Client: Which surface of the target, a DUF3168 domain-containing protein from Endozoicomonas, does this 88-residue minibinder cover?

The target sequence is: MLNPEQQLVSLLVGVLETVCNQVLLGHAASGIEQGLKPPAVLVQLESISELQQQGSRRKDQWLFNLSAVVPTNDQATYALLELSRTIRQALSNDKALSEHCRKLTFSETQFDIAPSQGQLSFADITLTLETVF

The starting binder is: GTEELERYAKEAAESGRLTVEQVAEEALERYGYHPFLFLDPSEVDGEPYTQVFLLNEEERVRVFIFLKLDKDGKVVDAKMRAKQLPPR

The predicted pose of the binder on its target:
Amino acid sequence: MLNPEQQLVSLLVGVLETVCNQVLLGHAASGIEQGLKPPAVLVQLESISELQQQGSRRKDQWLFNLSAVVPTNDQATYALLELSRTIRQALSNDKALSEHCRKLTFSETQFDIAPSQGQLSFADITLTLETVF
Amino acid sequence: GTEELERYAKEAAESGRLTVEQVAEEALERYGYHPFLFLDPSEVDGEPYTQVFLLNEEERVRVFIFLKLDKDGKVVDAKMRAKQLPPR
């Protein structure tokens, strides 16, 4: 049985899996054995910061980096724009996720378009959200 | 930061004695770059390179190391690119 924090992360990953076949959590060491098959989404939990104590529960702000990854080619910018938009919409609209957190904010998306084919290009999406557990 | 890691990677390639795993292990142990993705060889500029992606969370830097291997699996060439990530 998952604790509330683990459940939140599981829900986040599950929503991302509805829009991308390959979602890797954390540093995703398993990528070594399976190989990455872009398009993919890399999920990194960066921090949890306490905003306040509410009785026996904590109000926390969570910071995630979501990296959309595509093969580098002449369509990479369009592919990253499309995938990043789809990610934002899927997370913002998911009812189960909204029951476990609030104030989802996508504060920045940074693009890294690699210089040549054979490399990968990234859209790094900064996501914050709040929980009271 | 990344300058020291890049120098190490080039020295490792000049030696011709190290594997991808040994390079990644040293990047973590000595330089604080955590390998998080290893990719099968693919062509970069017309030659096959395996790729290792690493993260230094304290410096907020993602590093891409491209490693060319000889027939015995030893690193014989290295290229590196880095991306500064947004602050927390």

Consultant: It covers a face of strands and the adjoining loops. The target offers hydrophobic Leu120 and Phe122, acidic Glu46, Asp112 and Asp124, a loop bearing His27, Ile32 and Leu36, and exposed backbone around Gly118. All structures and outcomes here come from computation, not experiment. Each candidate is compared with the parent, the best design so far.

Client: Could Glu43Asn, Arg62Trp and Arg81Asn boost binding to the target?

Consultant: No, they are predicted to reduce it. In the parent, strand residues Arg62 and Arg81 both form salt bridges with target Asp112, and Arg62 also pairs with Asp124. The candidate cannot be placed reliably, so its contacts are unknown, but losing positive charge opposite those acids is a plausible cost.

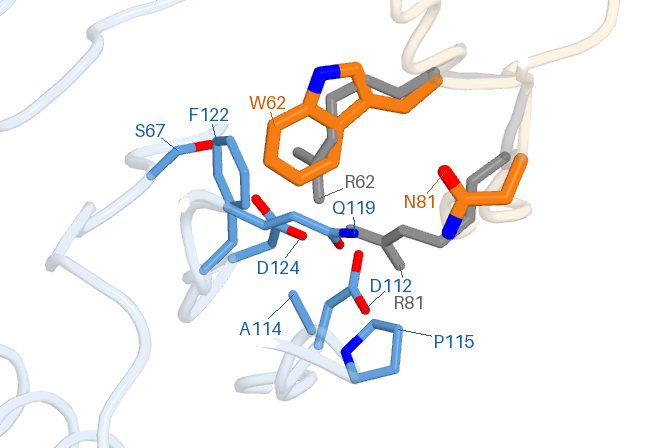
Arg62Trp and Arg81Asn on the parent's pose, with old side chains gray, new ones orange and target residues, including Asp112 and Asp124, blue. The close-ups each come from a single predicted structure, whose polar contacts are dashed; only those that persist from model to model count as bonds in the text.

Client: Is the Val44His, Leu55Thr and Phe64Trp candidate worth pursuing?

Consultant: No, it is expected to bind worse. On the parent's strands, Leu55 rests against target His27 and Phe64 against target Phe122, while Val44 is peripheral. Threonine offers less hydrophobic surface and tryptophan needs more room, but without a dependable structure I cannot single out either.

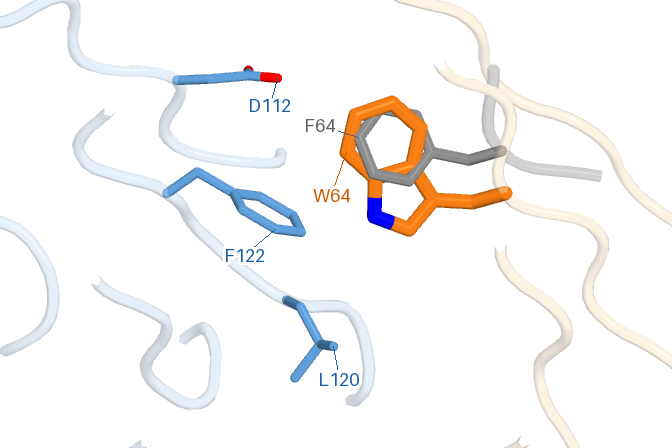
Phe64Trp beside target Asp112, Leu120 and Phe122.

Client: Is binding preserved, improved or reduced following Phe36Ser, Phe38Tyr and Phe64Leu?

Consultant: Reduced, by prediction. The binder's loop residues Phe36 and Phe38 lie against target His27 and Ile32, and its Phe64 meets target Phe122. The new arrangement is uncertain, though removing two rings and making another more polar may weaken that packing.

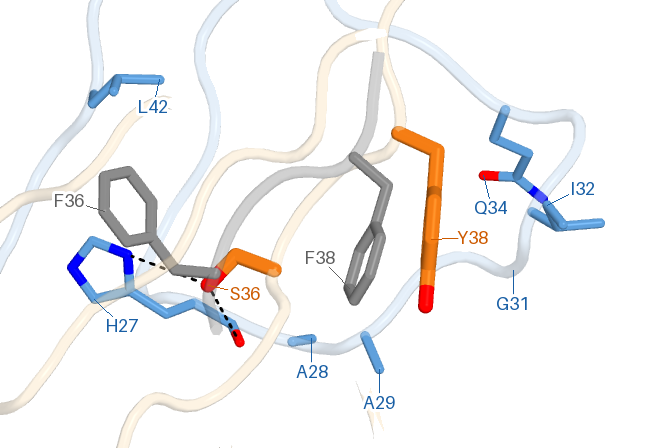
Phe36Ser and Phe38Tyr near target His27, Gly31 and Ile32.

Client: What do Asp45Asn, Arg62His and Arg81His do to affinity?

Consultant: They lower the predicted affinity. The parent's Asp45 only grazes target Ser116, whereas both arginines pair with target acids. No clear binding mode emerges, but histidine, shorter and mostly neutral, probably cannot sustain those salt bridges.

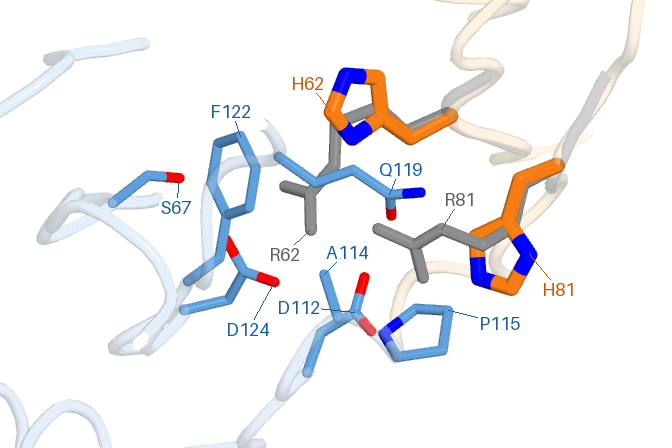
Arg62His and Arg81His on the parent's pose, near target Asp112, Phe122 and Asp124.

Client: Could Glu25Arg, Phe38Val and Lys83Ala strengthen binding?

Consultant: Yes, stronger binding is predicted, and this becomes the parent. Binder residue 38 leaves target Ile32 to brush Leu36 and Leu120, while binder Pro35 settles against Ile32. The new helix residue Arg25 just reaches Ile32 too, and Ala83 loses most of the lysine's contact with target Asp112. Valine may let the loop sit better, but hydrogen bonds to target His27 and Gly118 disappear, so the contacts do not fully explain the gain.

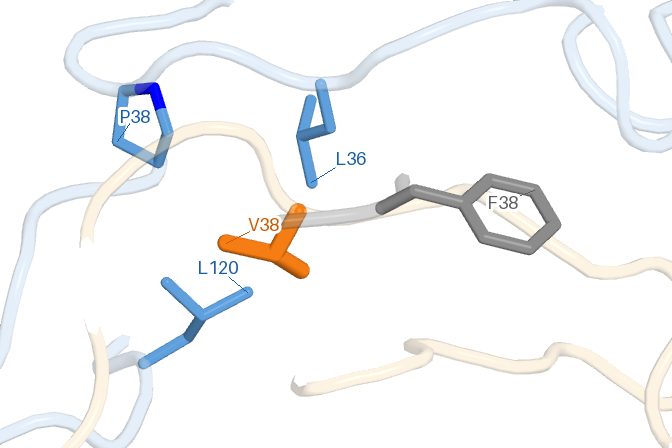
Phe38Val near target Leu36, Pro38 and Leu120, with the old binder overlaid on the new pose.

Client: Is a candidate with Arg62Gly, Arg81Gln and Pro86Tyr worth pursuing?

Consultant: No, its computed binding is far worse. The parent's Arg62 hydrogen-bonds to target Ser67, lies against Phe122 and pairs with Asp124, none of which a glycine can reproduce. Binder Arg81 meets target Ala114, Pro115 and Gln119, and binder Pro86 meets Gln110. With no trustworthy placement, the loss cannot be divided among them.

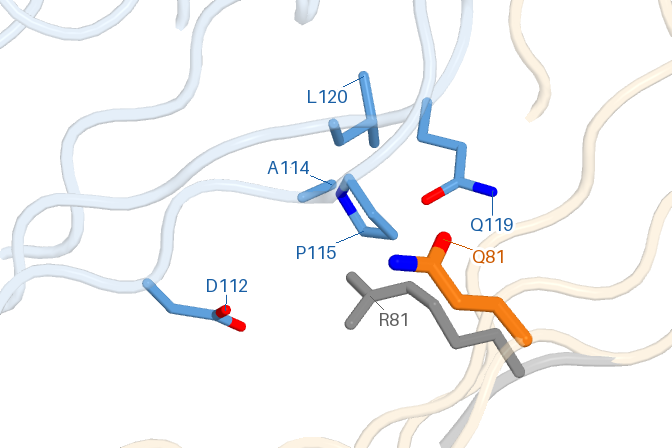
Arg81Gln on the parent's pose, near target Ala114, Pro115 and Gln119.

Client: Do Glu21Asp, Phe53Leu and Arg62Tyr preserve, improve or reduce binding?

Consultant: They greatly reduce predicted binding. The parent's helix residue Glu21 touches target Ile32, and its strand residue Phe53 spans target Leu36, Leu120 and Phe122. The new contacts are unresolved, but shorter side chains may cover less, and tyrosine lacks the charge to pair with target Asp124.

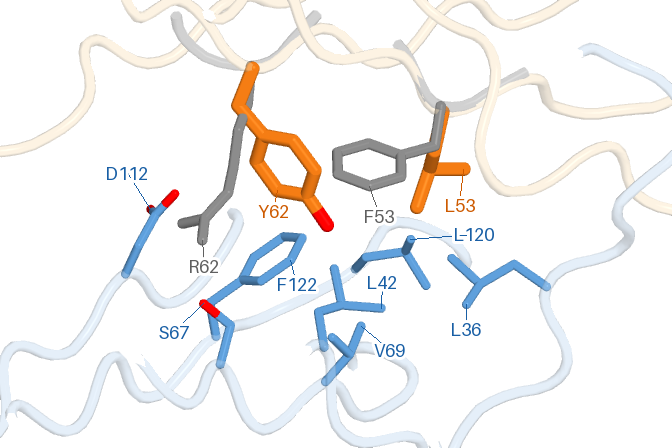
Arg62Tyr and Phe53Leu on the parent's pose, near target Ser67, Leu120 and Phe122.

Client: How do Glu43Asn, Phe53Trp and Pro86Lys affect affinity?

Consultant: They are expected to lower it. The parent's Glu43 skims target Gln117, its Pro86 rests on Gln110, and its Phe53 covers the hydrophobic patch. Tryptophan may be too bulky there, although the complex is too uncertain to show this.

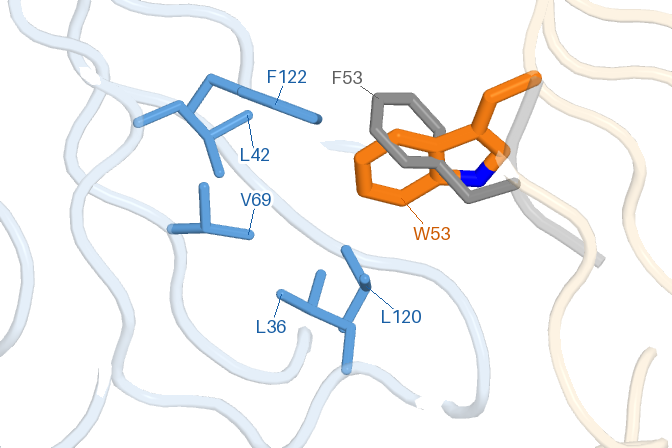
Phe53Trp among target Leu36, Leu42, Leu120 and Phe122.

Client: Could Ser42Ala boost binding?

Consultant: Yes, a large boost is predicted, and this replacement is carried forward. Serine, on the binder's first strand, hardly reaches target Gly118, whereas alanine nestles against Gly118 and Gln119. Next door, binder Glu43 gains a backbone-to-backbone hydrogen bond with target Gln117. The binder's His34 also takes over from Phe36 at target His27, and its Val38 closes on target Leu36. Dropping the hydroxyl probably lets the backbones approach without burying a polar group.

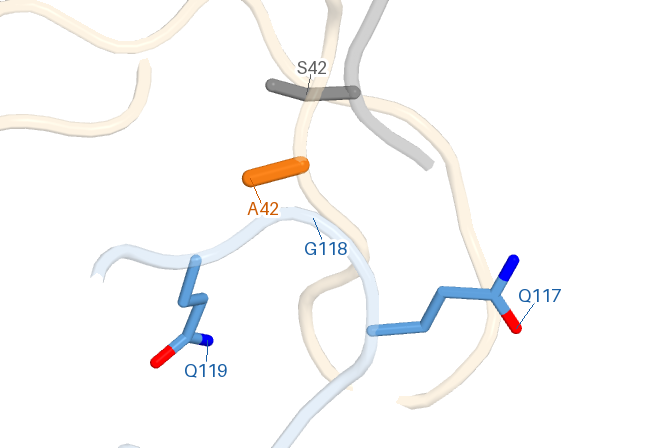
Ser42Ala beside target Gln117, Gly118 and Gln119.

Client: Is the combination of Pro35His, Glu57Phe and Arg81Val worth pursuing?

Consultant: No, it is predicted to bind far worse. The parent's loop residue Glu57 hydrogen-bonds to target His27 and Gln44, which a phenylalanine side chain cannot do. Its Pro35 and Arg81 make little contact, though proline may shape the loop. Lacking a reliable structure, these remain inferences.

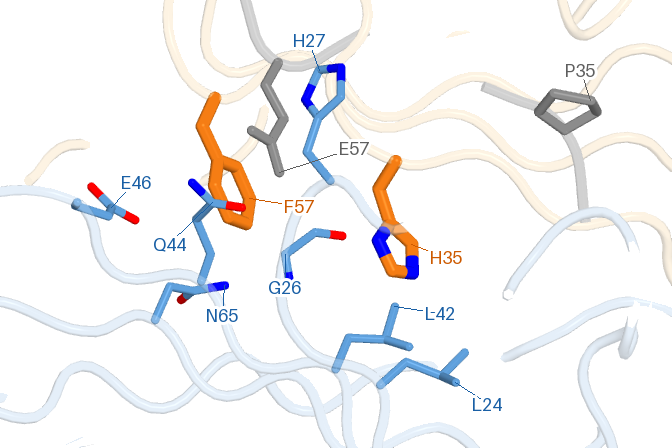
Glu57Phe and Pro35His near target His27, Gln44 and Glu46.

Client: Is binding preserved, improved or reduced following Phe64His?

Consultant: Sharply reduced, as modelled. Binder Phe64 lies against target Leu120 and Phe122, while histidine holds no steady contact. The binder shifts, loses a backbone hydrogen bond to target Leu36 and brings its Glu57 near the like-charged target Glu46. As the only replacement, this suggests that a smaller, polar ring suits the hydrophobic patch poorly.

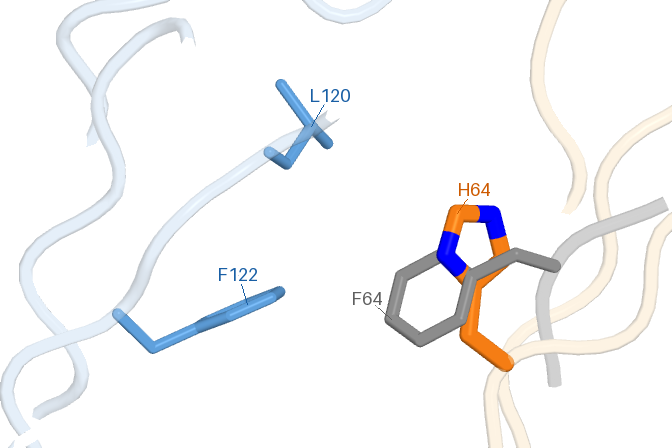
Phe64His opposite target Leu120 and Phe122.

Client: What do Gln51Ile, Phe53Tyr and Phe66Leu do to affinity?

Consultant: Computed affinity falls steeply. On the parent's strands, Gln51 hydrogen-bonds to the backbone of target Gly118, Phe53 contacts target Leu42, Leu120 and Phe122, and Phe66 meets target Gln119. The candidate has no well-defined placement, but isoleucine cannot make that bond, and tyrosine's hydroxyl may be unwelcome among nonpolar neighbours.

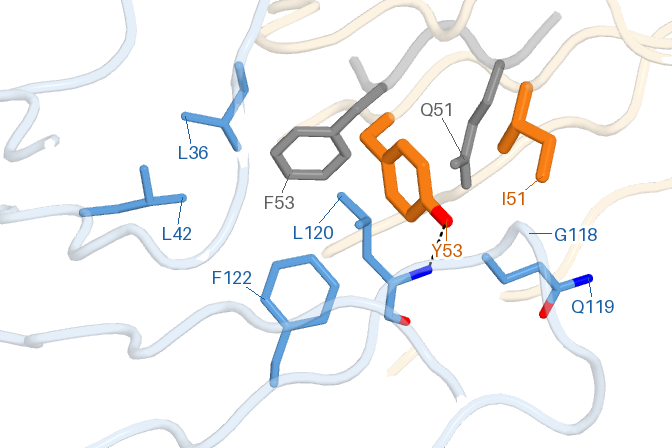
Phe53Tyr and Gln51Ile near target Gly118, Leu120 and Phe122.

Client: Could Gln22Glu, Leu37Gly and Gln51Asp tighten binding?

Consultant: No, they are predicted to weaken it greatly. Binder residues 37 and 39 lose their backbone hydrogen bonds to target Leu36, perhaps because glycine loosens the loop. The shorter Asp51 also loses the bond to target Gly118. Binder helix residue 22 makes no steady contact in either form.

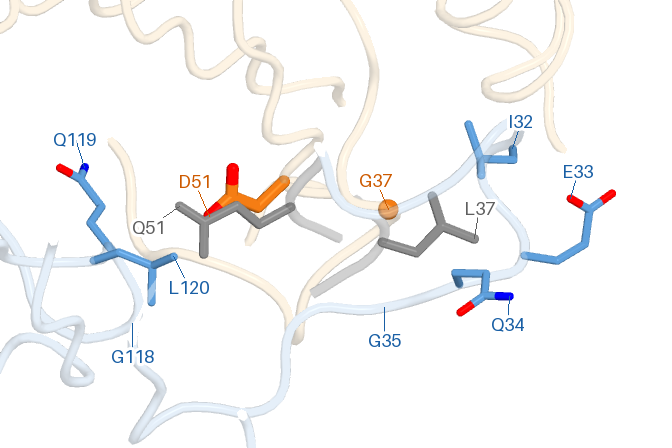
Leu37Gly and Gln51Asp near target Ile32, Gly35 and Gly118.

Client: Is the Arg17Lys, Phe36Gln and Lys71Glu candidate worth taking further?

Consultant: No, its modelled binding is worse. Binder residue 36 trades target Leu24 for Ala28 and Leu36, and binder Glu57 lets go of target Gln44. Losing the ring may be the cost, though the loop replacements at 17 and 71, which lack steady target contacts, could act indirectly.

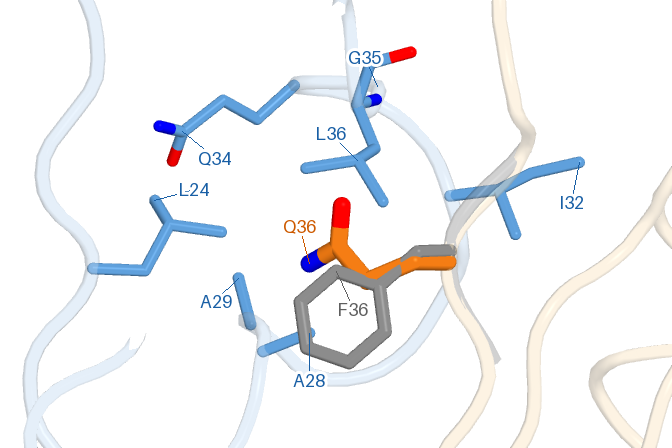
Phe36Gln near target Leu24, Ala28 and Leu36.

Client: With His34Asn, Glu43Asp and Glu57Arg, is binding preserved, improved or reduced?

Consultant: It is predicted to be reduced. Binder residues 34 and 57 both leave target His27, and Arg57 touches target Gln44 without the former hydrogen bond. Binder Asp43 keeps the backbone bond to target Gln117 but loses the packing there and the bond to Gln119. A new contact between binder Asp40 and target Lys37 apparently does not compensate.

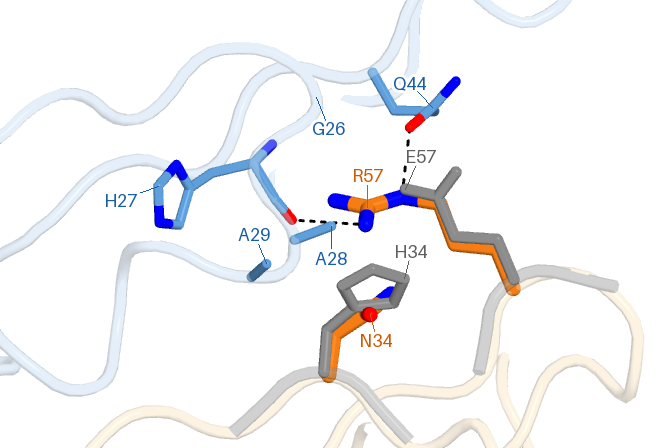
Glu57Arg and His34Asn near target His27, Ala28 and Gln44.

Client: What do Glu43Leu, Leu55Pro and Pro86Arg do to affinity?

Consultant: They raise the predicted affinity, and all three join the parent. Where binder Pro86 simply touches target Gln110, arginine adds a hydrogen bond to it and a salt bridge with target Glu108. Binder Leu43 keeps the contacts with target Gln117 and Gln119, and Pro55 still meets target His27. The new polar bonds may outweigh the lost contacts of binder Arg60 with target Glu46 and binder Phe53 with target Leu36, but no replacement is tested alone.

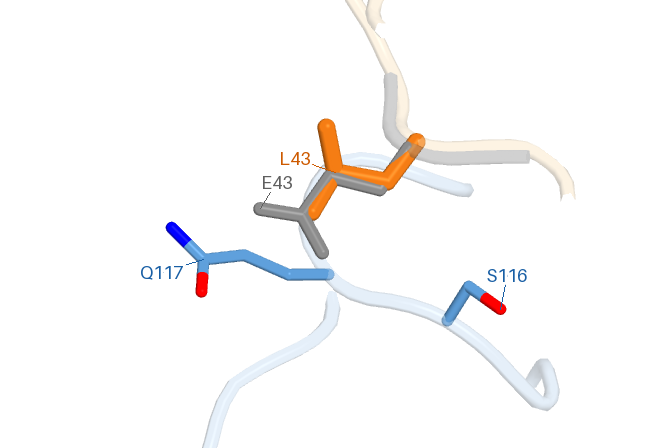
Glu43Leu beside target Ser116 and Gln117.

Client: Could Glu57Asp, Arg60Glu and Arg81Glu boost binding?

Consultant: No, a large drop is expected. The shorter Asp57 leaves target His27 and only brushes Gln44, Glu81 swaps target Pro115 for a hydrogen bond to Gln119, and binder residue 60 still has no steady partner. The binder shifts, losing its Ala42 packing and the salt bridge from its Asp40 to target Lys37. Repulsion from this acidic face is a reasonable explanation.

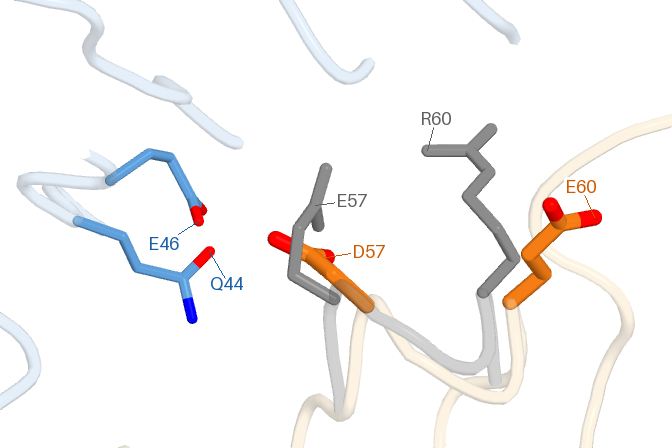
Glu57Asp and Arg60Glu near target Gln44 and Glu46, with the old binder overlaid on the new pose.

Client: Are Ala42Asn, Gln51Met and Phe53Tyr worth pursuing together?

Consultant: No, predicted binding is far worse. Asn42 lacks alanine's close fit against target Gly118 and Gln119, and neighbouring binder Leu43 loses its backbone bond to target Gln117. Met51 exchanges the hydrogen bond to target Gly118 for contact with Leu120, while Tyr53 keeps target Leu120 and Phe122 but not Leu42. Together they seem to loosen the backbone pairing.

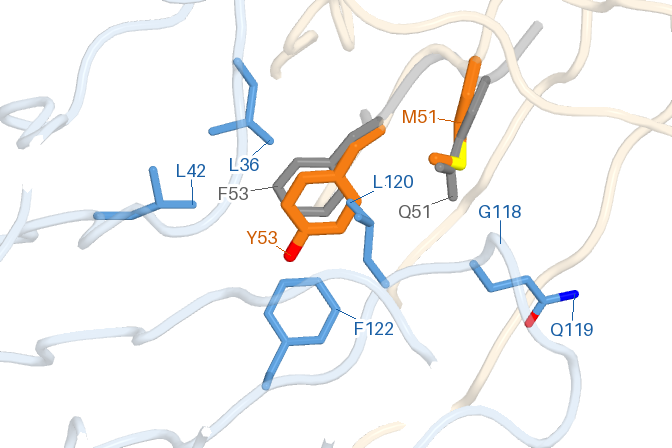
Phe53Tyr and Gln51Met near target Leu42, Gly118, Leu120 and Phe122.

Client: Is binding preserved, improved or reduced following Phe36Ser, Ala42Leu and Arg60Lys?

Consultant: Reduced, the predictions say. Ser36 gives up the ring's broad contact with target Leu24, His27, Gly31 and Leu36. The binder's Leu42 still meets target Gly118 and Gln119, but its Leu43 loses the hydrogen bonds to Gln117 and Gln119, perhaps because the added bulk holds the chains apart. A new salt bridge from Lys60 to target Glu46 appears insufficient to offset this.

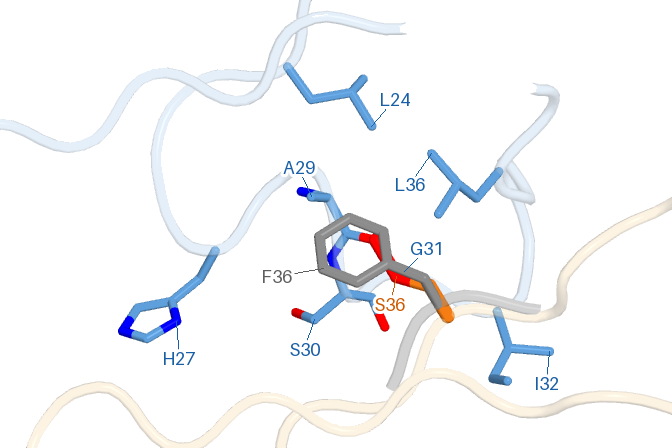
Phe36Ser near target Leu24, His27, Gly31 and Leu36.

Client: Which design comes out best overall?

Consultant: The one carrying Glu25Arg, Phe38Val, Ser42Ala, Glu43Leu, Leu55Pro, Lys83Ala and Pro86Arg. It is predicted to bind far better than the start, with a confidently modelled interface.

Its sequence is: GTEELERYAKEAAESGRLTVEQVAREALERYGYHPFLVLDPALVDGEPYTQVFLPNEEERVRVFIFLKLDKDGKVVDAKMRAAQLRPR

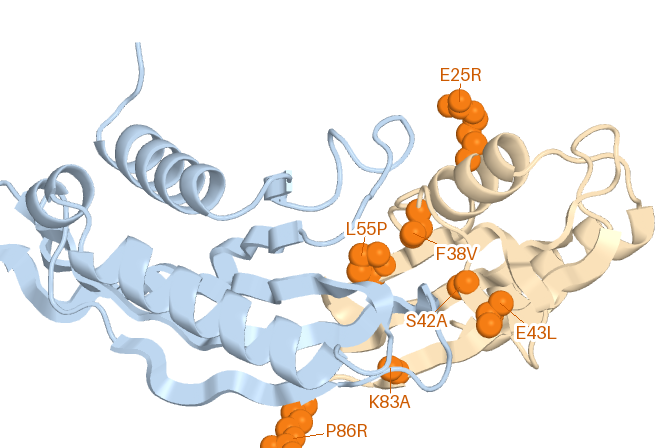
The whole final complex, with the target pale blue, the binder pale orange and side chains that differ from the start as orange spheres.

Client: So what does this target want from a binder?

Consultant: The predictions favor phenylalanines at binder positions 53 and 64 over target Leu120 and Phe122, and a small, nonpolar alanine at 42 against target Gly118 and Gln119. Around these, they favor hydrogen bonds to the target's backbone: from binder Gln51 to Gly118, from the backbone of residue 43 to Gln117, and from the backbones of 37 and 39 to Leu36. The binder's His34, Phe36 and Glu57 cover target His27, while its Arg62, Arg86 and Arg88 pair with target Asp124, Glu108 and Glu46.

They disfavor a polar ring at binder position 64, other side chains at 36, 51, 53, 62 or 81, bulk at 42, glycine at 37, and added acids facing the target's own. Only Ala42 and Phe64 are supported by single replacements, so the other preferences are inferences from grouped replacements and modelled contacts.